# Mutations at the interface of a minibinder and a DUF1840 protein

The target was a DUF1840 domain-containing protein from a Pseudomonadales bacterium.

Target sequence: MLIRFKSDKSGSFIMQESVAAPLLRMMGMSGGTEGAVSEDALRAALQHLEAALAAEQQPQQEREEDDEGEDEEEPVIGLAVRATPLLEMLRKAQAADGYVMWQPD

Starting minibinder sequence: SKKLERKIERLEKAVEKEGEELYKEYKEVFEKKKEKVKGAENEEEAIKEIKEEYRDYYKKNLDSLIEISEKELEKILKEYQ

Here is the predicted structure of the unmutated complex.
Amino acid sequence: MLIRFKSDKSGSFIMQESVAAPLLRMMGMSGGTEGAVSEDALRAALQHLEAALAAEQQPQQEREEDDEGEDEEEPVIGLAVRATPLLEMLRKAQAADGYVMWQPD
Amino acid sequence: SKKLERKIERLEKAVEKEGEELYKEYKEVFEKKKEKVKGAENEEEAIKEIKEEYRDYYKKNLDSLIEISEKELEKILKEYQ
Repeated sequence: MLIRFKSDKSGSFIMQESVAAPLLRMMGMSGGTEGAVSEDALRAALQHLEAALAAEQQPQQEREEDDEGEDEEEPVIGLAVRATPLLEMLRKAQAADGYVMWQPD
Repeated sequence: SKKLERKIERLEKAVEKEGEELYKEYKEVFEKKKEKVKGAENEEEAIKEIKEEYRDYYKKNLDSLIEISEKELEKILKEYQ
């Protein structure tokens, strides 16, 4: 299933539910395929998403690097890549007092 | 150094994997949307619009992959200045 993200401050885009669901959970959304944020909820959602992505980019690998003797694990970039269009949309909406919504496409 | 080379190699592998997953998703989404308009009166025009929208979706994600990859490489190179 495809989820479409819309804003009054940005062009829309789509992503698969399997990608959108983790990102929406990071925004603090309780679930479902439809919702909207504005004002304080938009600010909170953006802050939560940014914090959650930053935590994923700080893997325990940096603390275990010498303990395991290998730096064998791959960098985690996949979800951050997929989040970028959503982050841009949220940031533009926050800066311009807009909204962001999502729904099944 | 050898440690630097290993970090760059792991980044390259992660980038390649993400690009492959992105392309696979693009193909799957495009095929699903094409099937929905199969047999419609305006099928050819609808397919053209689907192609344009999903090409733009793929390009947006690909540009993001390139940007994030460049930032990660920068971090690695700074670590070994």

All structures and outcomes described here came from computation, and none from an assay.

## Hydrophobic surfaces and the acidic stretch

In round 1, Y54W and I68M together rendered the binder less potent in prediction than the starting design. Both sites lay on the binder's second helix, where Tyr54 had rested on target Ile14, and Ile68 on target Ile77, Ala80 and Val81. The variant could not be placed on the target with confidence, so its contacts gave no explanation, and the starting sequence remained the working design.

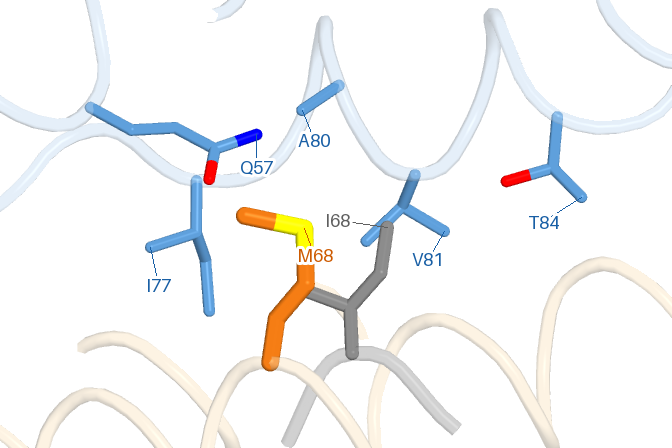
I68M beside target Ile77, Ala80 and Val81, with the old side chain gray, the new one orange and target residues blue. In every panel, a dashed line is a polar contact in that particular model; some don't hold up in repeat predictions, and the text doesn't count them.

Given Y57F in round 2, the variant was expected to roughly equal the working design in binding. On the second helix, binder Tyr57 had hydrogen-bonded to target Arg82, whereas phenylalanine lay against target Phe13 and Pro85. Nonpolar contact may have compensated for the missing hydroxyl. The mutation was not kept.

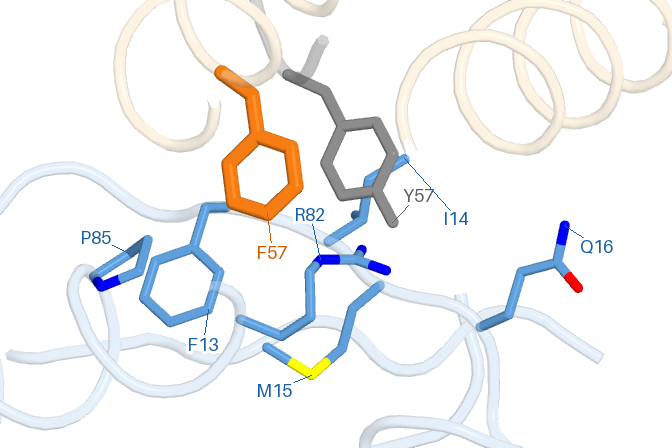
Y57F with target Phe13, Arg82 and Pro85.

Round 3 introduced K3R, whose computed effect on binding was neutral. Lys3, near the start of the binder's first helix, had no lasting contact with the target. Arginine touched target Glu65, in a stretch rich in glutamate and aspartate, but added no charge that lysine had not already supplied. It was not carried forward.

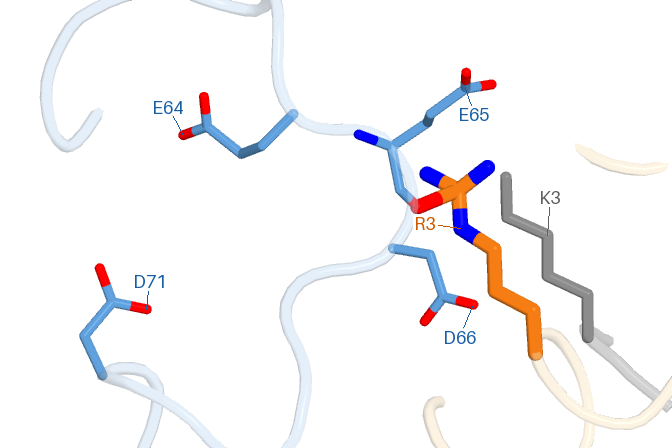
K3R near target Glu64, Glu65 and Asp66.

In round 4, K3R with L22K left the binder much weaker in prediction, and the pair was rejected. No reliable binding arrangement emerged. Since K3R alone had been neutral, suspicion fell on L22K. Binder Leu22, midway along the first helix, had leaned on target Arg82, and lysine would have put a second positive charge there in place of a hydrophobic surface.

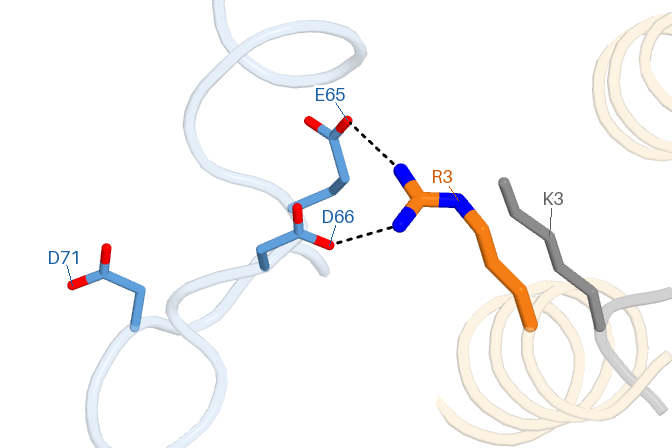
K3R near target Glu65, Asp66 and Asp71.

Predicted binding strength for the R10Y and E25Q variant of round 5 was lower than for the working design. On the binder's first helix, Arg10 had lain against target Glu72 and Glu73, while Glu25 had formed a salt bridge with target Arg82 and a hydrogen bond to the backbone of target Gln16. Each mutation removed a charge complementary to its surroundings, so either could have been responsible. The variant's position on the target was uncertain, and it was discarded.

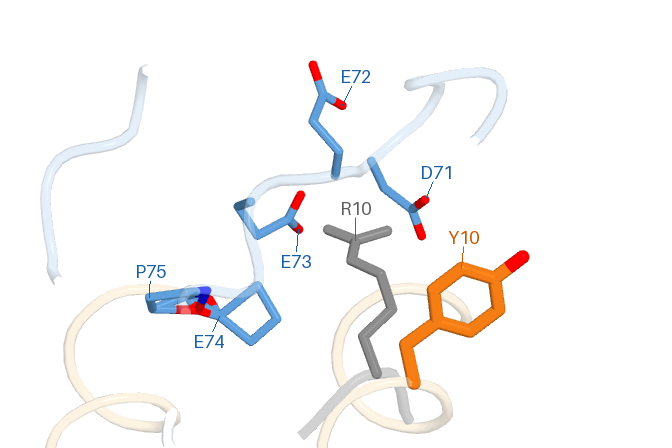
R10Y near target Glu72, Glu73 and Glu74.

With Y57V in round 6, the complex was predicted to form about as readily as before. Valine gave up the hydrogen bond to target Arg82 but touched target Phe13, and binder Glu18 gained a salt bridge to Arg82. Together with Y57F, this suggested that neither the hydroxyl nor the ring was essential. Tyrosine stayed in place.

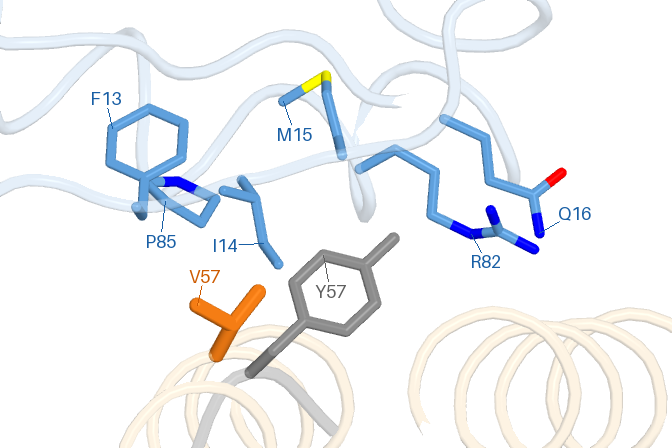
Y57V with target Phe13, Met15 and Arg82.

K7R, in round 7, rendered the binder about equally potent in prediction and was not adopted. Lys7, on the binder's first helix, had only grazed target Asp71, and arginine found no consistent partner. The exchange preserved the charge at a site that apparently contributed little.

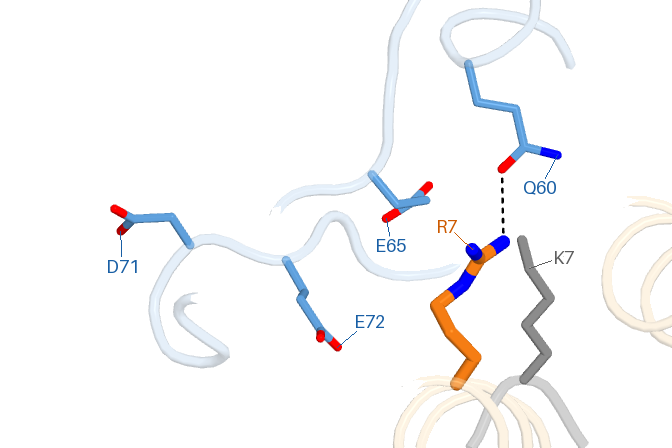
K7R near target Glu65, Asp71 and Glu72.

Given K3I in round 8, the variant was expected to bind about as well as the working design, which stayed unchanged. Neither side chain engaged the target steadily, although the salt bridge between binder Glu18 and target Arg82 reappeared. Position 3 thus seemed indifferent even to losing its charge.

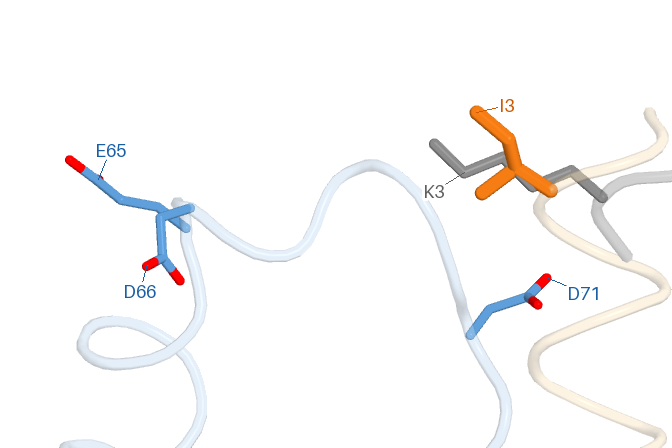
K3I near target Glu65, Asp66 and Asp71.

## The target's strands and the region around Ile77

Round 9 combined K33Q and E72R, with a favorable effect on predicted binding, and both entered the working design. On the first helix, binder Gln33 kept the lysine's contact with target Leu2 and replaced its salt bridge to target Asp105 with a hydrogen bond. On the second, binder Glu72 had merely brushed target Gln57 and Ile77, whereas arginine packed against Ile77 and hydrogen-bonded to the backbone of target Val76. A positive charge plausibly suited the nearby acidic stretch, but neither mutation was tested alone.

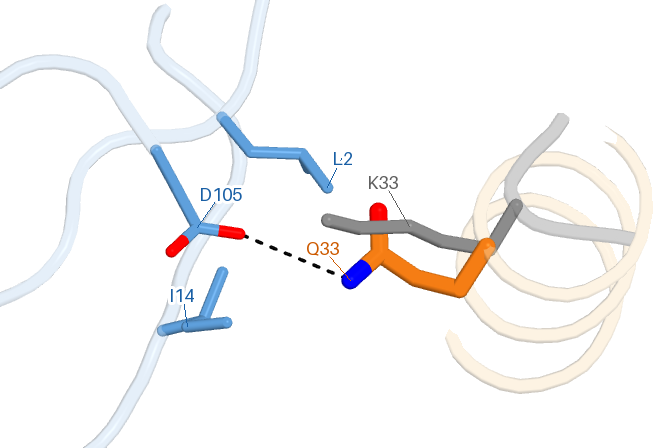
K33Q with target Leu2, Ile14 and Asp105.

In round 10, L22Y with V29I left the binder weaker in prediction, and neither was retained. Binder Tyr22 still lay on target Arg82, and binder Ile29, further along the first helix, added target Ile14 to the valine's contact with target Leu2. However, binder Lys60 lost target Pro85, and binder Arg72 lost target Ile77. The larger side chains may have shifted the binder enough to loosen its other helix.

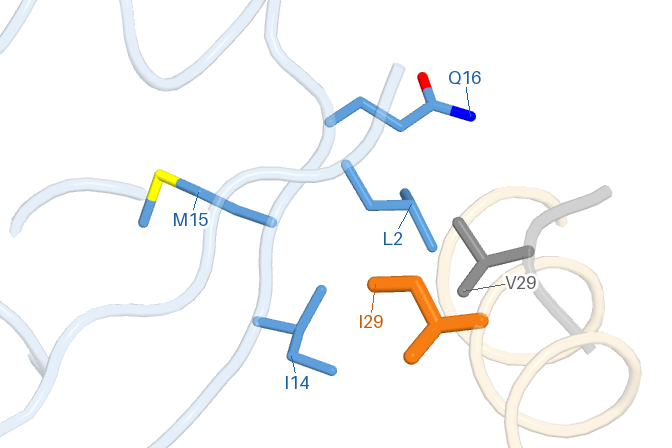
V29I with target Leu2, Ile14 and Gln16.

Modelled binding strength for the A14I variant of round 11 was higher than for the working design, which it replaced. On the binder's first helix, Ala14 had sat against target Pro75, while isoleucine lightly touched target Ile77. Binder Arg10 gained a salt bridge to target Glu70, but binder Glu25 lost its packing on target Gln16, and binder Arg72 its bond to the target backbone. A larger hydrophobic side chain may have suited this spot, though the mixed changes did not clearly explain the gain.

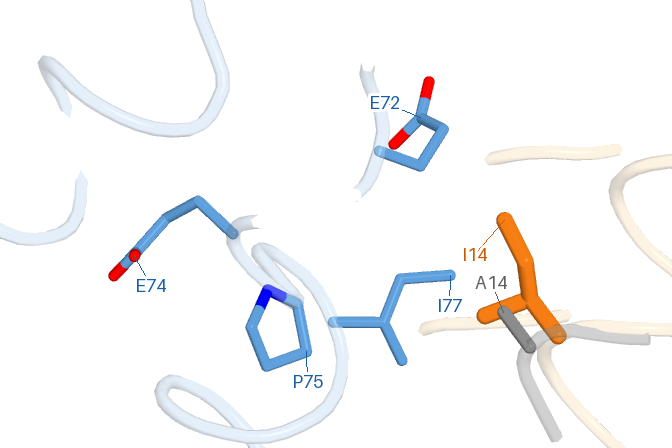
A14I with target Glu74, Pro75 and Ile77.

With R72K in round 12, the complex was expected to form about as readily, and arginine was kept. Binder Lys72 preserved the packing on target Ile77 and hydrogen-bonded to the backbone of target Gln57. Meanwhile, binder Arg10 traded its salt bridge with target Glu70 for a bond to the backbone of target Gly69. Either long, positive side chain appeared adequate at position 72.

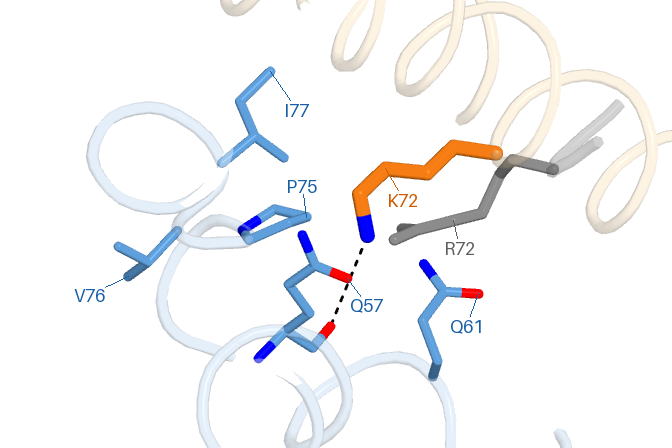
R72K with target Gln57, Val76 and Ile77.

## The surfaces around target Arg82 and Arg4

In round 13, L22I and V29L rendered the binder less potent in prediction and were set aside. Binder Leu22 had packed against target Val81 and Arg82, which isoleucine scarcely reached. Binder Leu29 kept target Leu2 but exchanged target Ile14 for Gln16. Binder Arg10, Glu53 and Lys60 also lost interactions with target Glu70, Ser12 and Pro85, respectively. As in round 10, shape seemed to matter beyond hydrophobicity, although the two positions could not be judged separately.

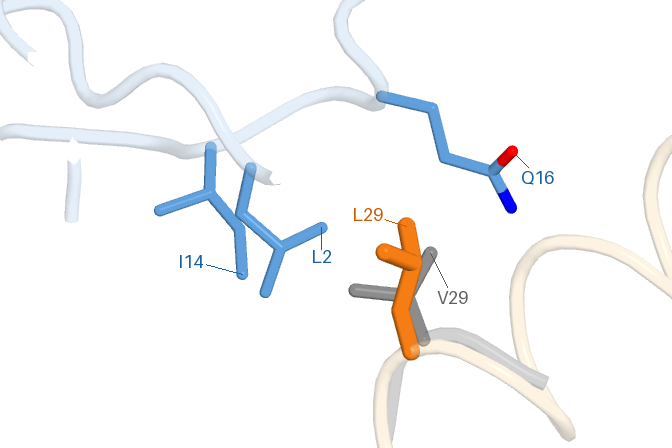
V29L with target Leu2, Ile14 and Gln16.

Given E18V in round 14, the variant was expected to surpass the working design in binding, and it took that design's place. Glu18, on the binder's first helix, had rested on target Gly78 and formed a salt bridge with target Arg82. Valine kept only the Gly78 contact. Binder Ile14 and Lys17 now packed against target Glu74, although binder Glu21 came close to that like charge and binder Ile68 lost target Ile77. A compact nonpolar side chain probably suited the surface exposed by glycine, and binder Glu21 and Glu25 remained available to pair with Arg82.

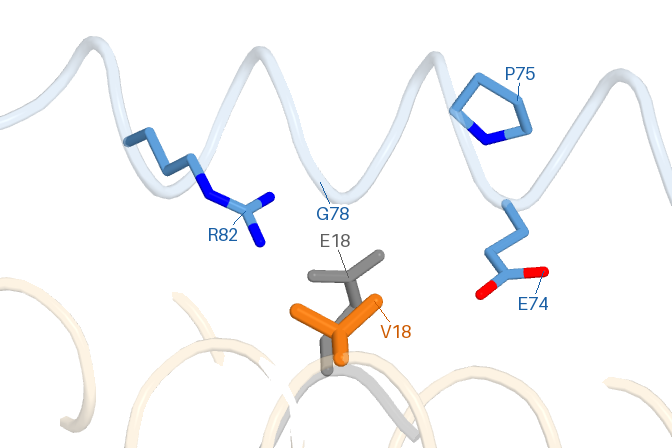
E18V with target Glu74, Gly78 and Arg82.

Round 15 paired Q33E with E53F, and the computed effect on binding was strongly unfavorable. Binder Glu33 gained a salt bridge to target Arg4, but lost target Leu2 and faced target Asp105 with a like charge where glutamine had made a hydrogen bond. On the second helix, binder Glu53 had formed a salt bridge with Arg4 and a hydrogen bond with target Ser12, whereas phenylalanine only lay against Ser12. Binder Lys36 also lost its bond to the Asp105 backbone and approached the positive Arg4. New hydrogen bonds elsewhere apparently could not offset this disrupted polar network, and both mutations were dropped.

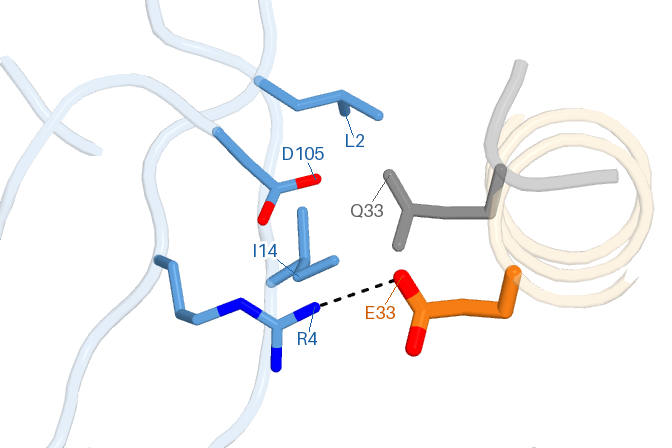
Q33E with target Leu2, Arg4 and Asp105.

In round 16, K17A with E53M left the binder weaker in prediction, so the working design stood. Alanine on the first helix removed the salt bridge between binder Lys17 and target Glu74. Binder Met53 only skimmed target Ser12 and Ile14, losing the glutamate's bonds to Ser12 and target Arg4. As in round 15, binder Glu21 lost its salt bridge to target Arg82, and binder Leu22 lost target Val81. Both rounds were consistent with a need for glutamate at position 53, though neither isolated it.

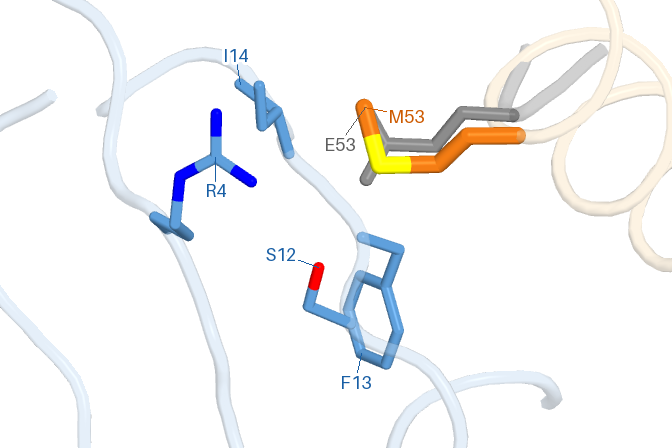
E53M with target Arg4, Ser12 and Ile14.

## The target helix around Val81

Predicted binding strength for the I68A variant of round 17 was lower than for the working design, and isoleucine was retained. Binder Ile68 had covered target Ala80 and Val81, whereas alanine made only faint contact with target Ile77. Binder Ile14 also lost its packing on Ile77. This single mutation suggested that the patch needed a substantial hydrophobic partner, although methionine, tried with Y54W, had brought no benefit.

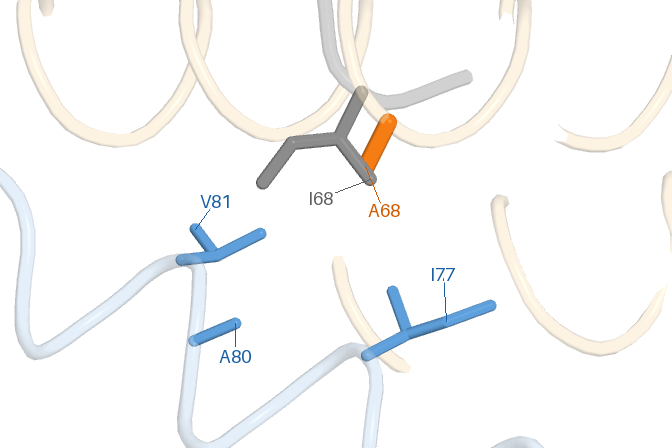
I68A with target Ile77, Ala80 and Val81.

With K3R and S64G in round 18, the complex was predicted to form more readily, and both were adopted. Binder Arg3 had no stable target contact. On the second helix, binder Ser64 had packed against target Val81 and Thr84 and hydrogen-bonded to the latter, while glycine hardly touched either. Elsewhere, binder Glu53 gained contact with target Phe13, and binder Lys60 with target Glu88. Removing the side chain may have let the helix settle differently. The earlier neutrality of K3R pointed toward S64G, but that mutation was never tested alone.

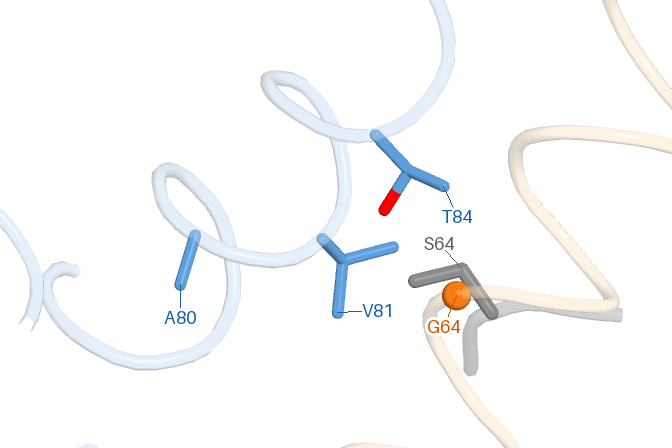
S64G with target Ala80, Val81 and Thr84.

## What the target favors in a binder

The round 18 variant was the best design overall, carrying K3R, A14I, E18V, K33Q, S64G and E72R. Its predicted binding was far better than that of the starting design, and its interface was modelled with confidence.

Final sequence: SKRLERKIERLEKIVEKVGEELYKEYKEVFEKQKEKVKGAENEEEAIKEIKEEYRDYYKKNLDGLIEISEKRLEKILKEYQ

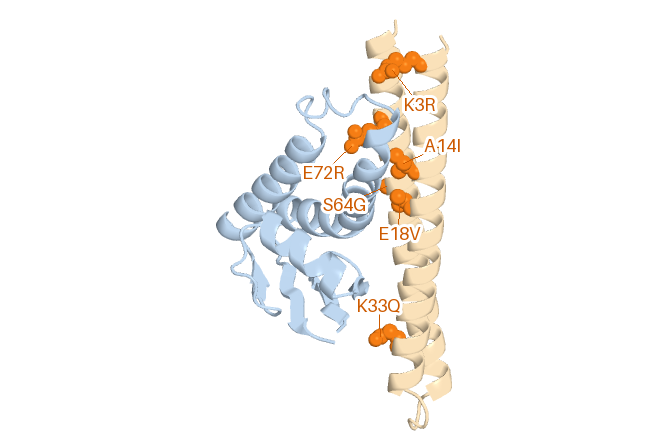
The final complex, with the target pale blue, the binder pale orange and side chains that differ from the start as orange spheres.

The predictions favored closely fitted hydrophobic side chains along the target helix running from Ile77 to Pro85. Single mutations supported binder Ile14 beside target Ile77, Val18 over target Gly78, and Ile68 on target Ala80 and Val81. Paired mutations supported Leu22 against target Val81 and Arg82, Val29 on target Leu2 and Ile14, and, tentatively, glycine at position 64. Binder Tyr54 and Tyr57 covered the target's strand at Phe13 to Met15, with position 57 also accepting phenylalanine or valine.

Around these contacts, the predictions favored complementary polar groups. Binder Arg6, Arg10, Lys17 and Arg72 faced the target's acidic stretch, and lysine served equally at position 72. Binder Glu21 and Glu25 paired with target Arg82, Glu53 with target Arg4 and Ser12, and Gln33 and Lys36 with target Asp105. The substitutions tried alone at binder positions 3 and 7 made little difference.

The predictions argued against shrinking binder Ile68 to alanine. On the evidence of paired mutations, they also discouraged reshaping binder positions 22 and 29, placing a positive charge against target Arg82 or a negative one against target Asp105, and stripping the charges from binder positions 10, 17, 25 and 53.